# Substitutions in a minibinder against a Bacteroidales DUF4827 family protein

A leucine in a long loop of the target, a DUF4827 family protein from Bacteroidales, offers a binder both a backbone to pair with and a nonpolar side chain to cover. The site also takes in the preceding helix and a second, lysine-bearing loop. All structures and effects described here are computed predictions, not measurements.

Target sequence: MRINTKIVMASVLTGIMLSMSSCEETKSYSELLTEEEHAVNWYLAQHIVSLEIPQNGDFEVGEDAPYYKMDKDGYVYMQVINKGSETDRPEKGDLVYFRFMRLNLKNYQSSGSEVWEGNSEDLNFTSSSLVYGNNVLTSTTQYGEGIQVPLEYLGYDSEVNLIVKSPEGFTEDTSSCLPYVYNIRYFKAEY

Starting minibinder, 82 residues: MKIRIYNPKTGKPIPEDLTGDILIFRVTVEEGEDGKPRITAYPVDPDEAREALARGSLVAVVDNDEPFSINDLEEALEKAVQ

The two are predicted to dock like this:
Amino acid sequence: MRINTKIVMASVLTGIMLSMSSCEETKSYSELLTEEEHAVNWYLAQHIVSLEIPQNGDFEVGEDAPYYKMDKDGYVYMQVINKGSETDRPEKGDLVYFRFMRLNLKNYQSSGSEVWEGNSEDLNFTSSSLVYGNNVLTSTTQYGEGIQVPLEYLGYDSEVNLIVKSPEGFTEDTSSCLPYVYNIRYFKAEY
Amino acid sequence: MKIRIYNPKTGKPIPEDLTGDILIFRVTVEEGEDGKPRITAYPVDPDEAREALARGSLVAVVDNDEPFSINDLEEALEKAVQ
């Protein structure tokens, strides 16, 4: 036992020193933000981009519609696939259900890896939910402010493609500056 | 970082050899319902950009080798269409 333990510890220390000598790069927060900007710009440049939100919610719809810049700081861009109900619209305080698939734009740009993840493809997973306009409940704030932006403009049963930069994204993505594009559908009732 | 706006009114041609990490947009400007210009950027390749400029469209050429934001592009375009 003790001889094996000493051998294992020596092997682990040797492995650690070799890894450290491989000169792994540590990126600053500023560098991570720059990479985020590059990835989002690269992805936006593959689509039509409109720099103004249409008055009266007159969004173009479909897979060939522009991504609209939805905020002054350029953190959120929305392509409308389906406007949803014209009359049954989310109100602040509503419990809103959603399903999504999302793609990490840094990984997509750097490696060509198109790996979508989320709960839209497996109906055995429960839908996600948030309280629209709530900024206190962790069960809501964990998703960030960006994912709520379509609720200001679209009715229930809407579908969008949504680009969200890390400052407005899921809280788990903020420190790593991870930008995502989401395909999202919003619902009044869980299914 | 350098954003270059090509306006058909000036007659300045887009360079024949664009090198580096370049993003190119054909830009349309329409009068919005609120009186603000509505700016739409269409991604194009260099040949499409030259054709668009020849037909009277604005063209934006962006050097993506340095940090920039879409806000910088928006500011450059707003200045160019005033």

The binder meets the site mainly through its third strand and second helix. Each design is made from, and compared with, the best design so far, called the reference.

## P to N at position 43

Binder P43, in the third strand, rests against target A45, Q46 and H47. The substitution seems to diminish predicted affinity. The variant cannot be placed reliably, perhaps because asparagine lacks proline's rigid, nonpolar ring.

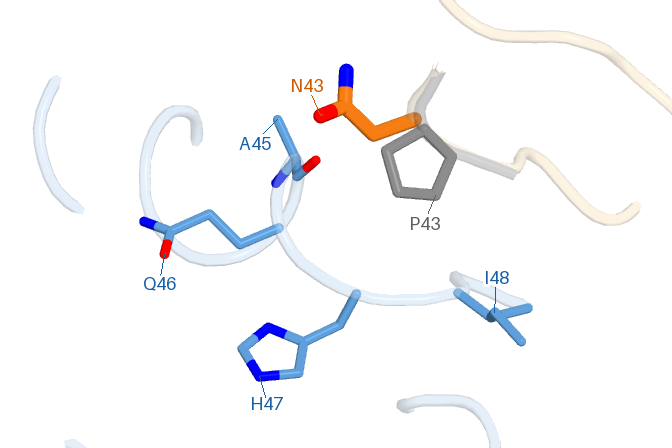
P to N at position 43, overlaid on the reference pose, with the old side chain gray, the new one orange and target A45, Q46, H47 and I48 blue. Here and below, any dashes link polar atoms that lie close in one sampled model; the discussion ignores those that don't recur across predictions.

## L to S at position 23

Binder L23, in the second strand, lies against target N41 and A45. Judged against the reference, the variant's modelled hold is neither firmer nor looser, so the reference stands. Serine only grazes A45, and binder P43 loses target Q46, suggesting that these contacts contribute little.

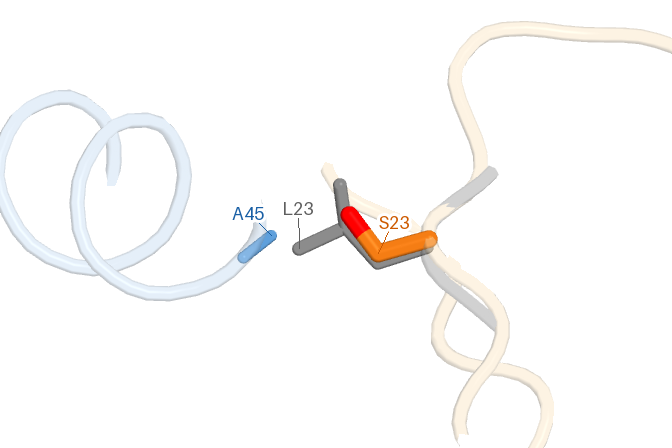
L to S at position 23 beside target A45, with the reference overlaid on the variant's pose.

## I to E at position 39

Binder I39, in the third strand, meets target L51 through both backbone hydrogen bonding and packing. In predicted binding, the advantage goes to the reference. No dependable pose emerges for the variant; a carboxylate is probably costly to bury against leucine.

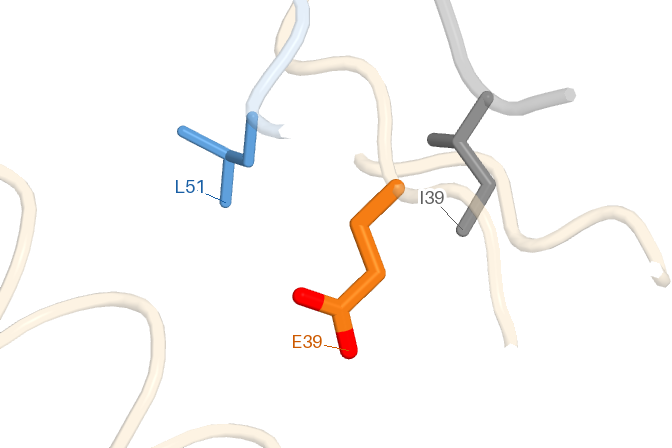
I to E at position 39, with target L51.

## T to I at position 40

Binder T40, in the third strand, brushes target I48, V49 and S50. Introducing isoleucine is expected to leave binding intact, and the substitution is not kept. The same light contacts persist, so the added nonpolar surface apparently finds little to cover.

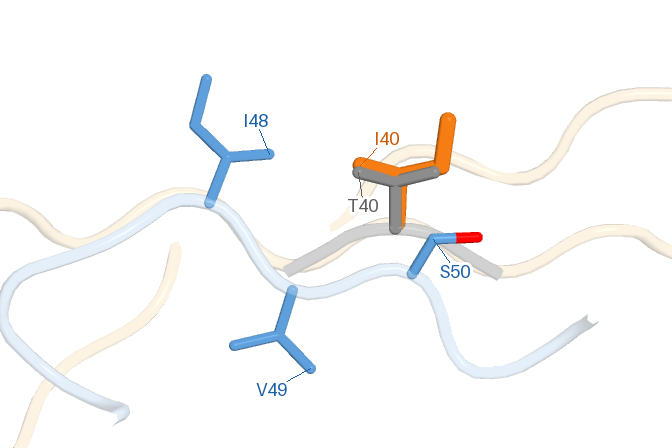
T to I at position 40, with target I48, V49 and S50.

## A to G at position 41 and P to I at position 43

Binder A41 pairs its backbone with target V49, while P43 contacts target A45, Q46 and H47. Together, the substitutions seem to diminish predicted affinity sharply, and the variant's placement is uncertain. Gaining glycine and losing proline may both loosen the third strand, but their effects cannot be separated.

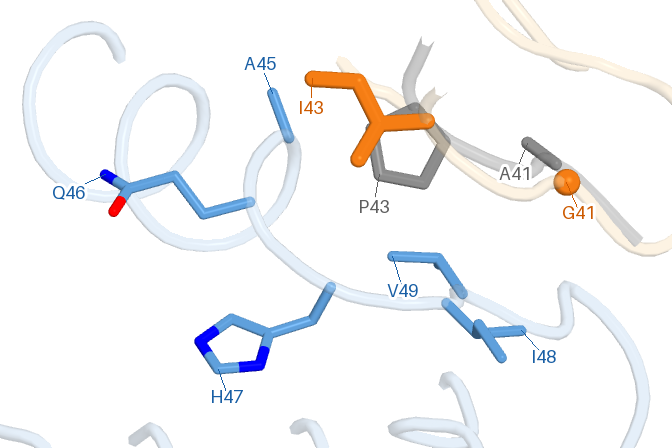
A to G at position 41 and P to I at position 43, with target A45 through V49.

## Y to L at position 42

Binder Y42, in the third strand, leans on target I48. Relative to the reference, the variant's computed hold is looser. Its contacts cannot be assigned with confidence, but leucine may cover I48 less well than a broad aromatic ring does.

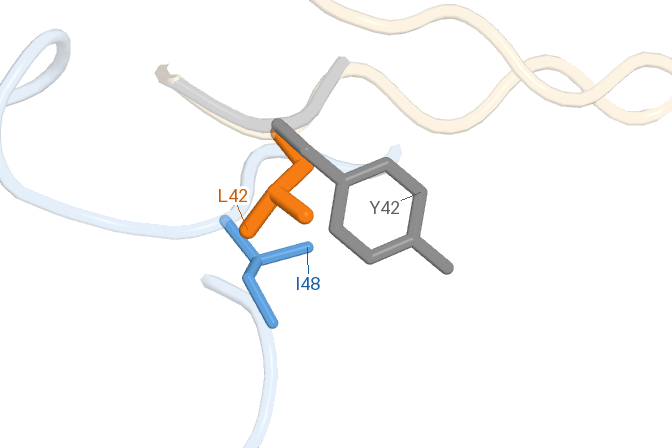
Y to L at position 42, with target I48.

## K to D at position 36

Binder K36, early in the third strand, has no consistent partner on the target. Predicted binding is a tie with the reference, and lysine stays. Aspartate skims target E52, and binder P43 gains contact with target I48. The reversed charge may be too exposed to solvent to matter.

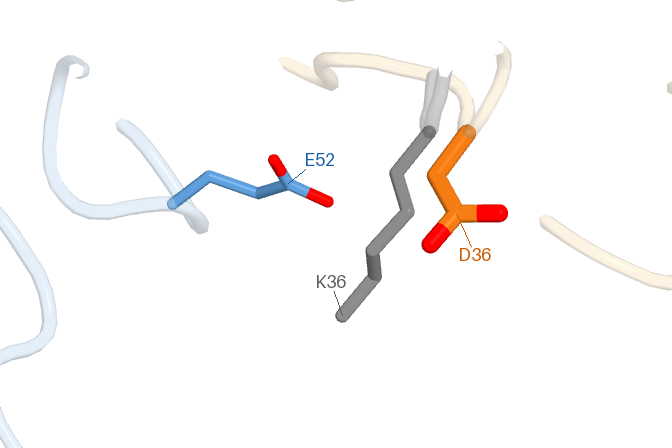
K to D at position 36, with target E52.

## E to H at position 78

Binder E78, in the second helix, sits near the like charge of target E52. Introducing histidine is predicted to leave binding about the same, so the reference is unchanged. Histidine makes only glancing contact with E52, and the repulsion it removes is presumably weak.

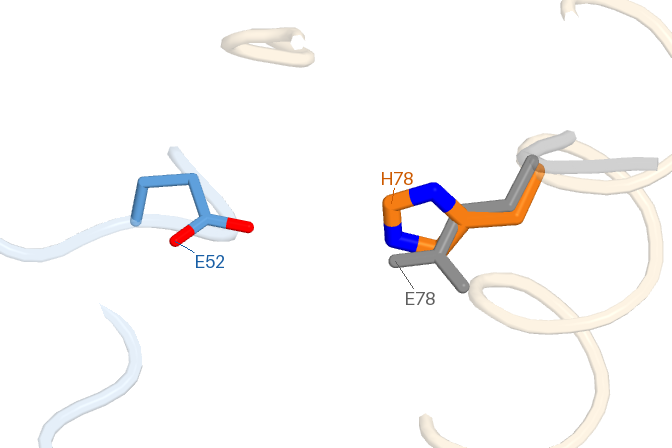
E to H at position 78, with target E52.

## I to F at position 39

Binder I39 lies against target L51 and pairs with its backbone. The substitution seems to enhance predicted affinity, and this design becomes the reference. Phenylalanine keeps both interactions, while binder P43 loses target Q46. The larger ring plausibly covers L51 more fully, although it gains no new partner.

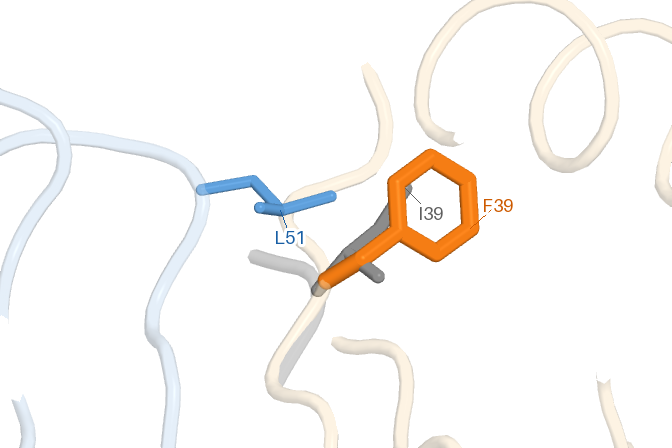
I to F at position 39, with target L51.

## L to A at position 77

Binder L77, in the second helix, only just reaches target L51. Judged against the reference, the variant's modelled hold is far looser, and no reliable pose is found. So marginal a contact does not explain the loss; leucine may instead support the binder's own fold.

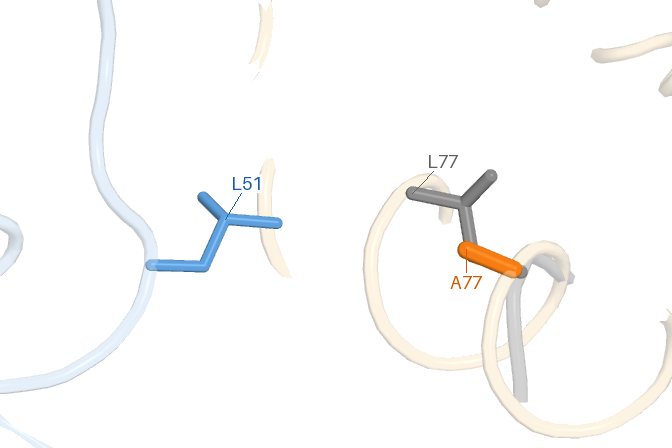
L to A at position 77, with target L51.

## F to S at position 39

Binder F39 covers target L51, with hydrogen bonding between their backbones. The comparison of predicted binding favors the reference. Serine retains the pairing and some packing, and a backbone hydrogen bond to target E52 appears. That bond apparently cannot make up for the lost nonpolar bulk.

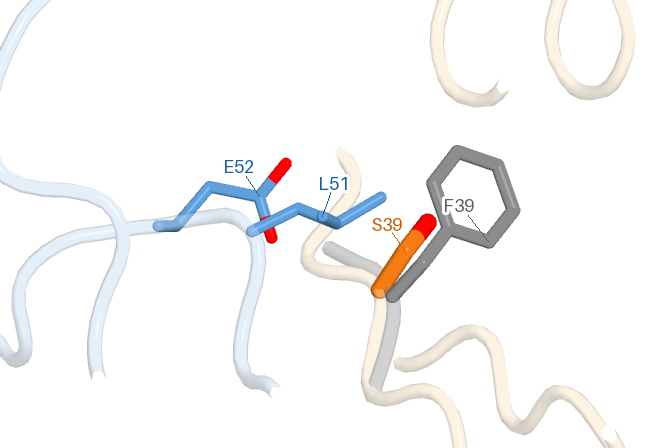
F to S at position 39, with target L51 and E52.

## F to D at position 39 and T to I at position 40

In the reference, binder F39 engages target L51, and T40 now rests on target S50. Introducing both substitutions is expected to lower binding greatly.

Aspartate keeps the pairing and contact with L51, while isoleucine only brushes target I48, V49 and S50. Nearby, binder E33 leaves target Q55 and approaches the like charge of target D58, and binder R38 loses target E52. Binder D34 and N71 gain contact with target Q55 and D73, respectively. Charge beside L51 is the likelier cause, since isoleucine alone is neutral in the starting design, though a joint effect remains possible.

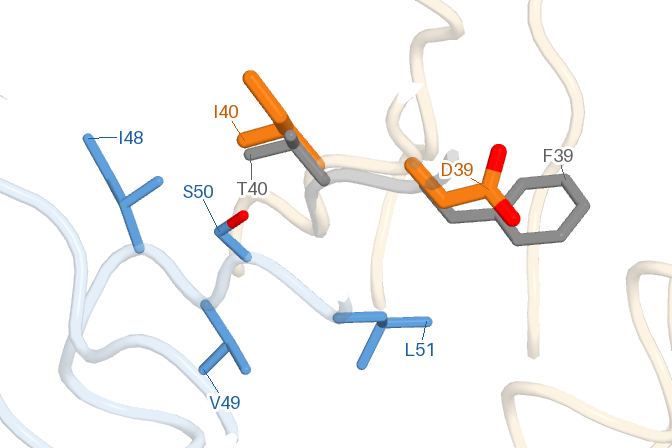
F to D at position 39 and T to I at position 40, with target I48 through L51.

## N to Y at position 71

Binder N71, in the second helix, hydrogen bonds to target K69 and the backbone of target K72. The substitution seems to diminish computed affinity. Tyrosine merely grazes both lysines, although binder P43 regains target Q46. The short amide probably suits a bonding geometry that the long ring cannot match.

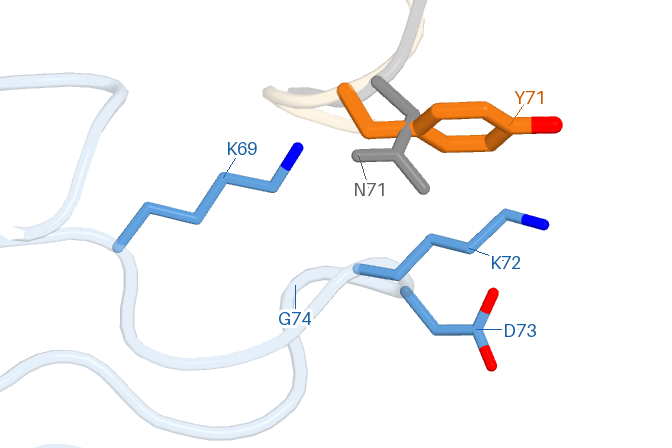
N to Y at position 71, with target K69, K72, D73 and G74.

## T to S at position 40 and E to A at position 66

Binder T40 contacts target S50, and E66, in a binder loop, lightly touches target H38. Against the reference, the variant's predicted hold is much looser. It has no trustworthy pose, and these modest contacts neither explain the size of the loss nor show which substitution is responsible.

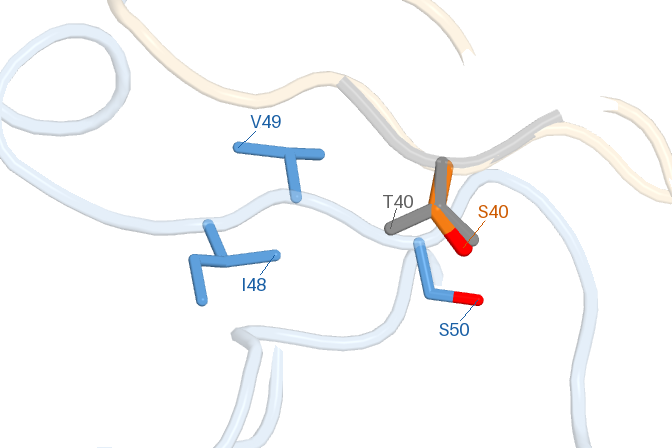
T to S at position 40, with target I48, V49 and S50.

## A to L at position 41

Binder A41 meets target V49 through backbone hydrogen bonding. In predicted binding, a large advantage goes to the variant, which becomes the reference. Leucine preserves the pairing and adds packing against V49. Elsewhere, binder D21 gains a hydrogen bond to target H38, and binder I70 loses target Y77. The longer side chain likely fills nonpolar space that alanine leaves open.

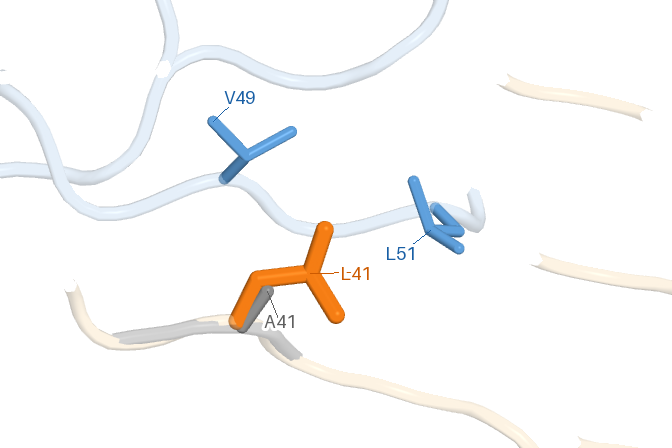
A to L at position 41, with target V49 and L51.

## F to W at position 68 and E to Q at position 74

Binder F68, in a loop, lies against target N41 and makes a backbone hydrogen bond to it. Binder E74, in the second helix, touches target L51 and forms a salt bridge with target K69, but sits near the like charge of target E52. Introducing both substitutions is predicted to raise binding, and both are kept.

Tryptophan retains the interactions with N41, while glutamine stays on L51 and hydrogen bonds to both E52 and K69. Binder R38 gains a hydrogen bond to the backbone of target I53, and binder D21 and N64 lose theirs to target H38. Relief of charge repulsion is a plausible reason, as is the larger ring, but neither substitution is tested alone.

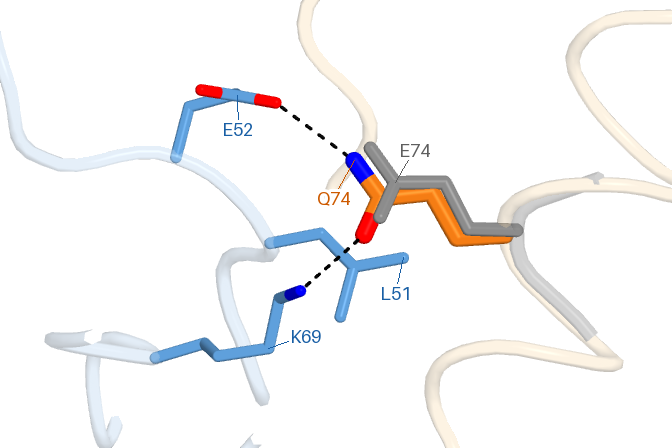
E to Q at position 74, with target L51, E52 and K69.

## The final design and the target's preferences

The best design overall carries F39, L41, W68 and Q74. It is predicted to bind far better than the starting design, and its interface is modelled with confidence.

Final sequence: MKIRIYNPKTGKPIPEDLTGDILIFRVTVEEGEDGKPRFTLYPVDPDEAREALARGSLVAVVDNDEPWSINDLQEALEKAVQ

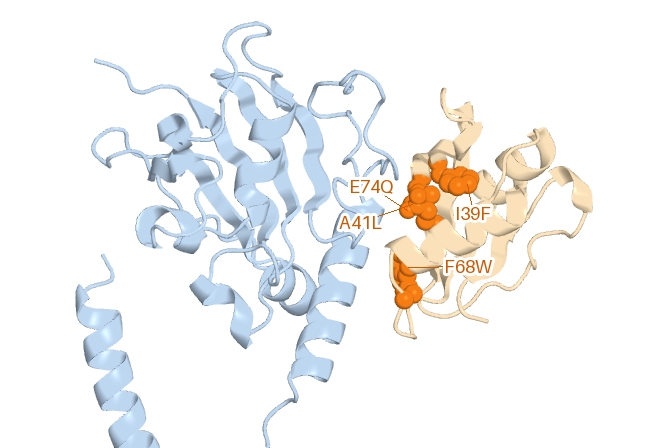
The final complex, with the target pale blue, the binder pale orange and side chains that differ from the start as orange spheres.

The predictions favor a binder strand that pairs with the backbone of target V49 and L51 and covers them with large nonpolar side chains, here F39 and L41. Further along, they favor aromatic Y42 on target I48 and rigid P43 against target A45 and H47. In the binder's second helix, they favor the short amide of N71 facing target K69 and K72, and the bulk of L77 despite its slight contact. Binder W68 on target N41 and neutral Q74 between target E52 and K69 are supported only as a pair.

Binder positions 23, 36, 40 and 78 tolerate the single substitutions tried. The predictions argue against acidic or small polar residues at 39, leucine at 42, asparagine at 43, tyrosine at 71 and alanine at 77. They also disfavor combining glycine at 41 with isoleucine at 43, or serine at 40 with alanine at 66.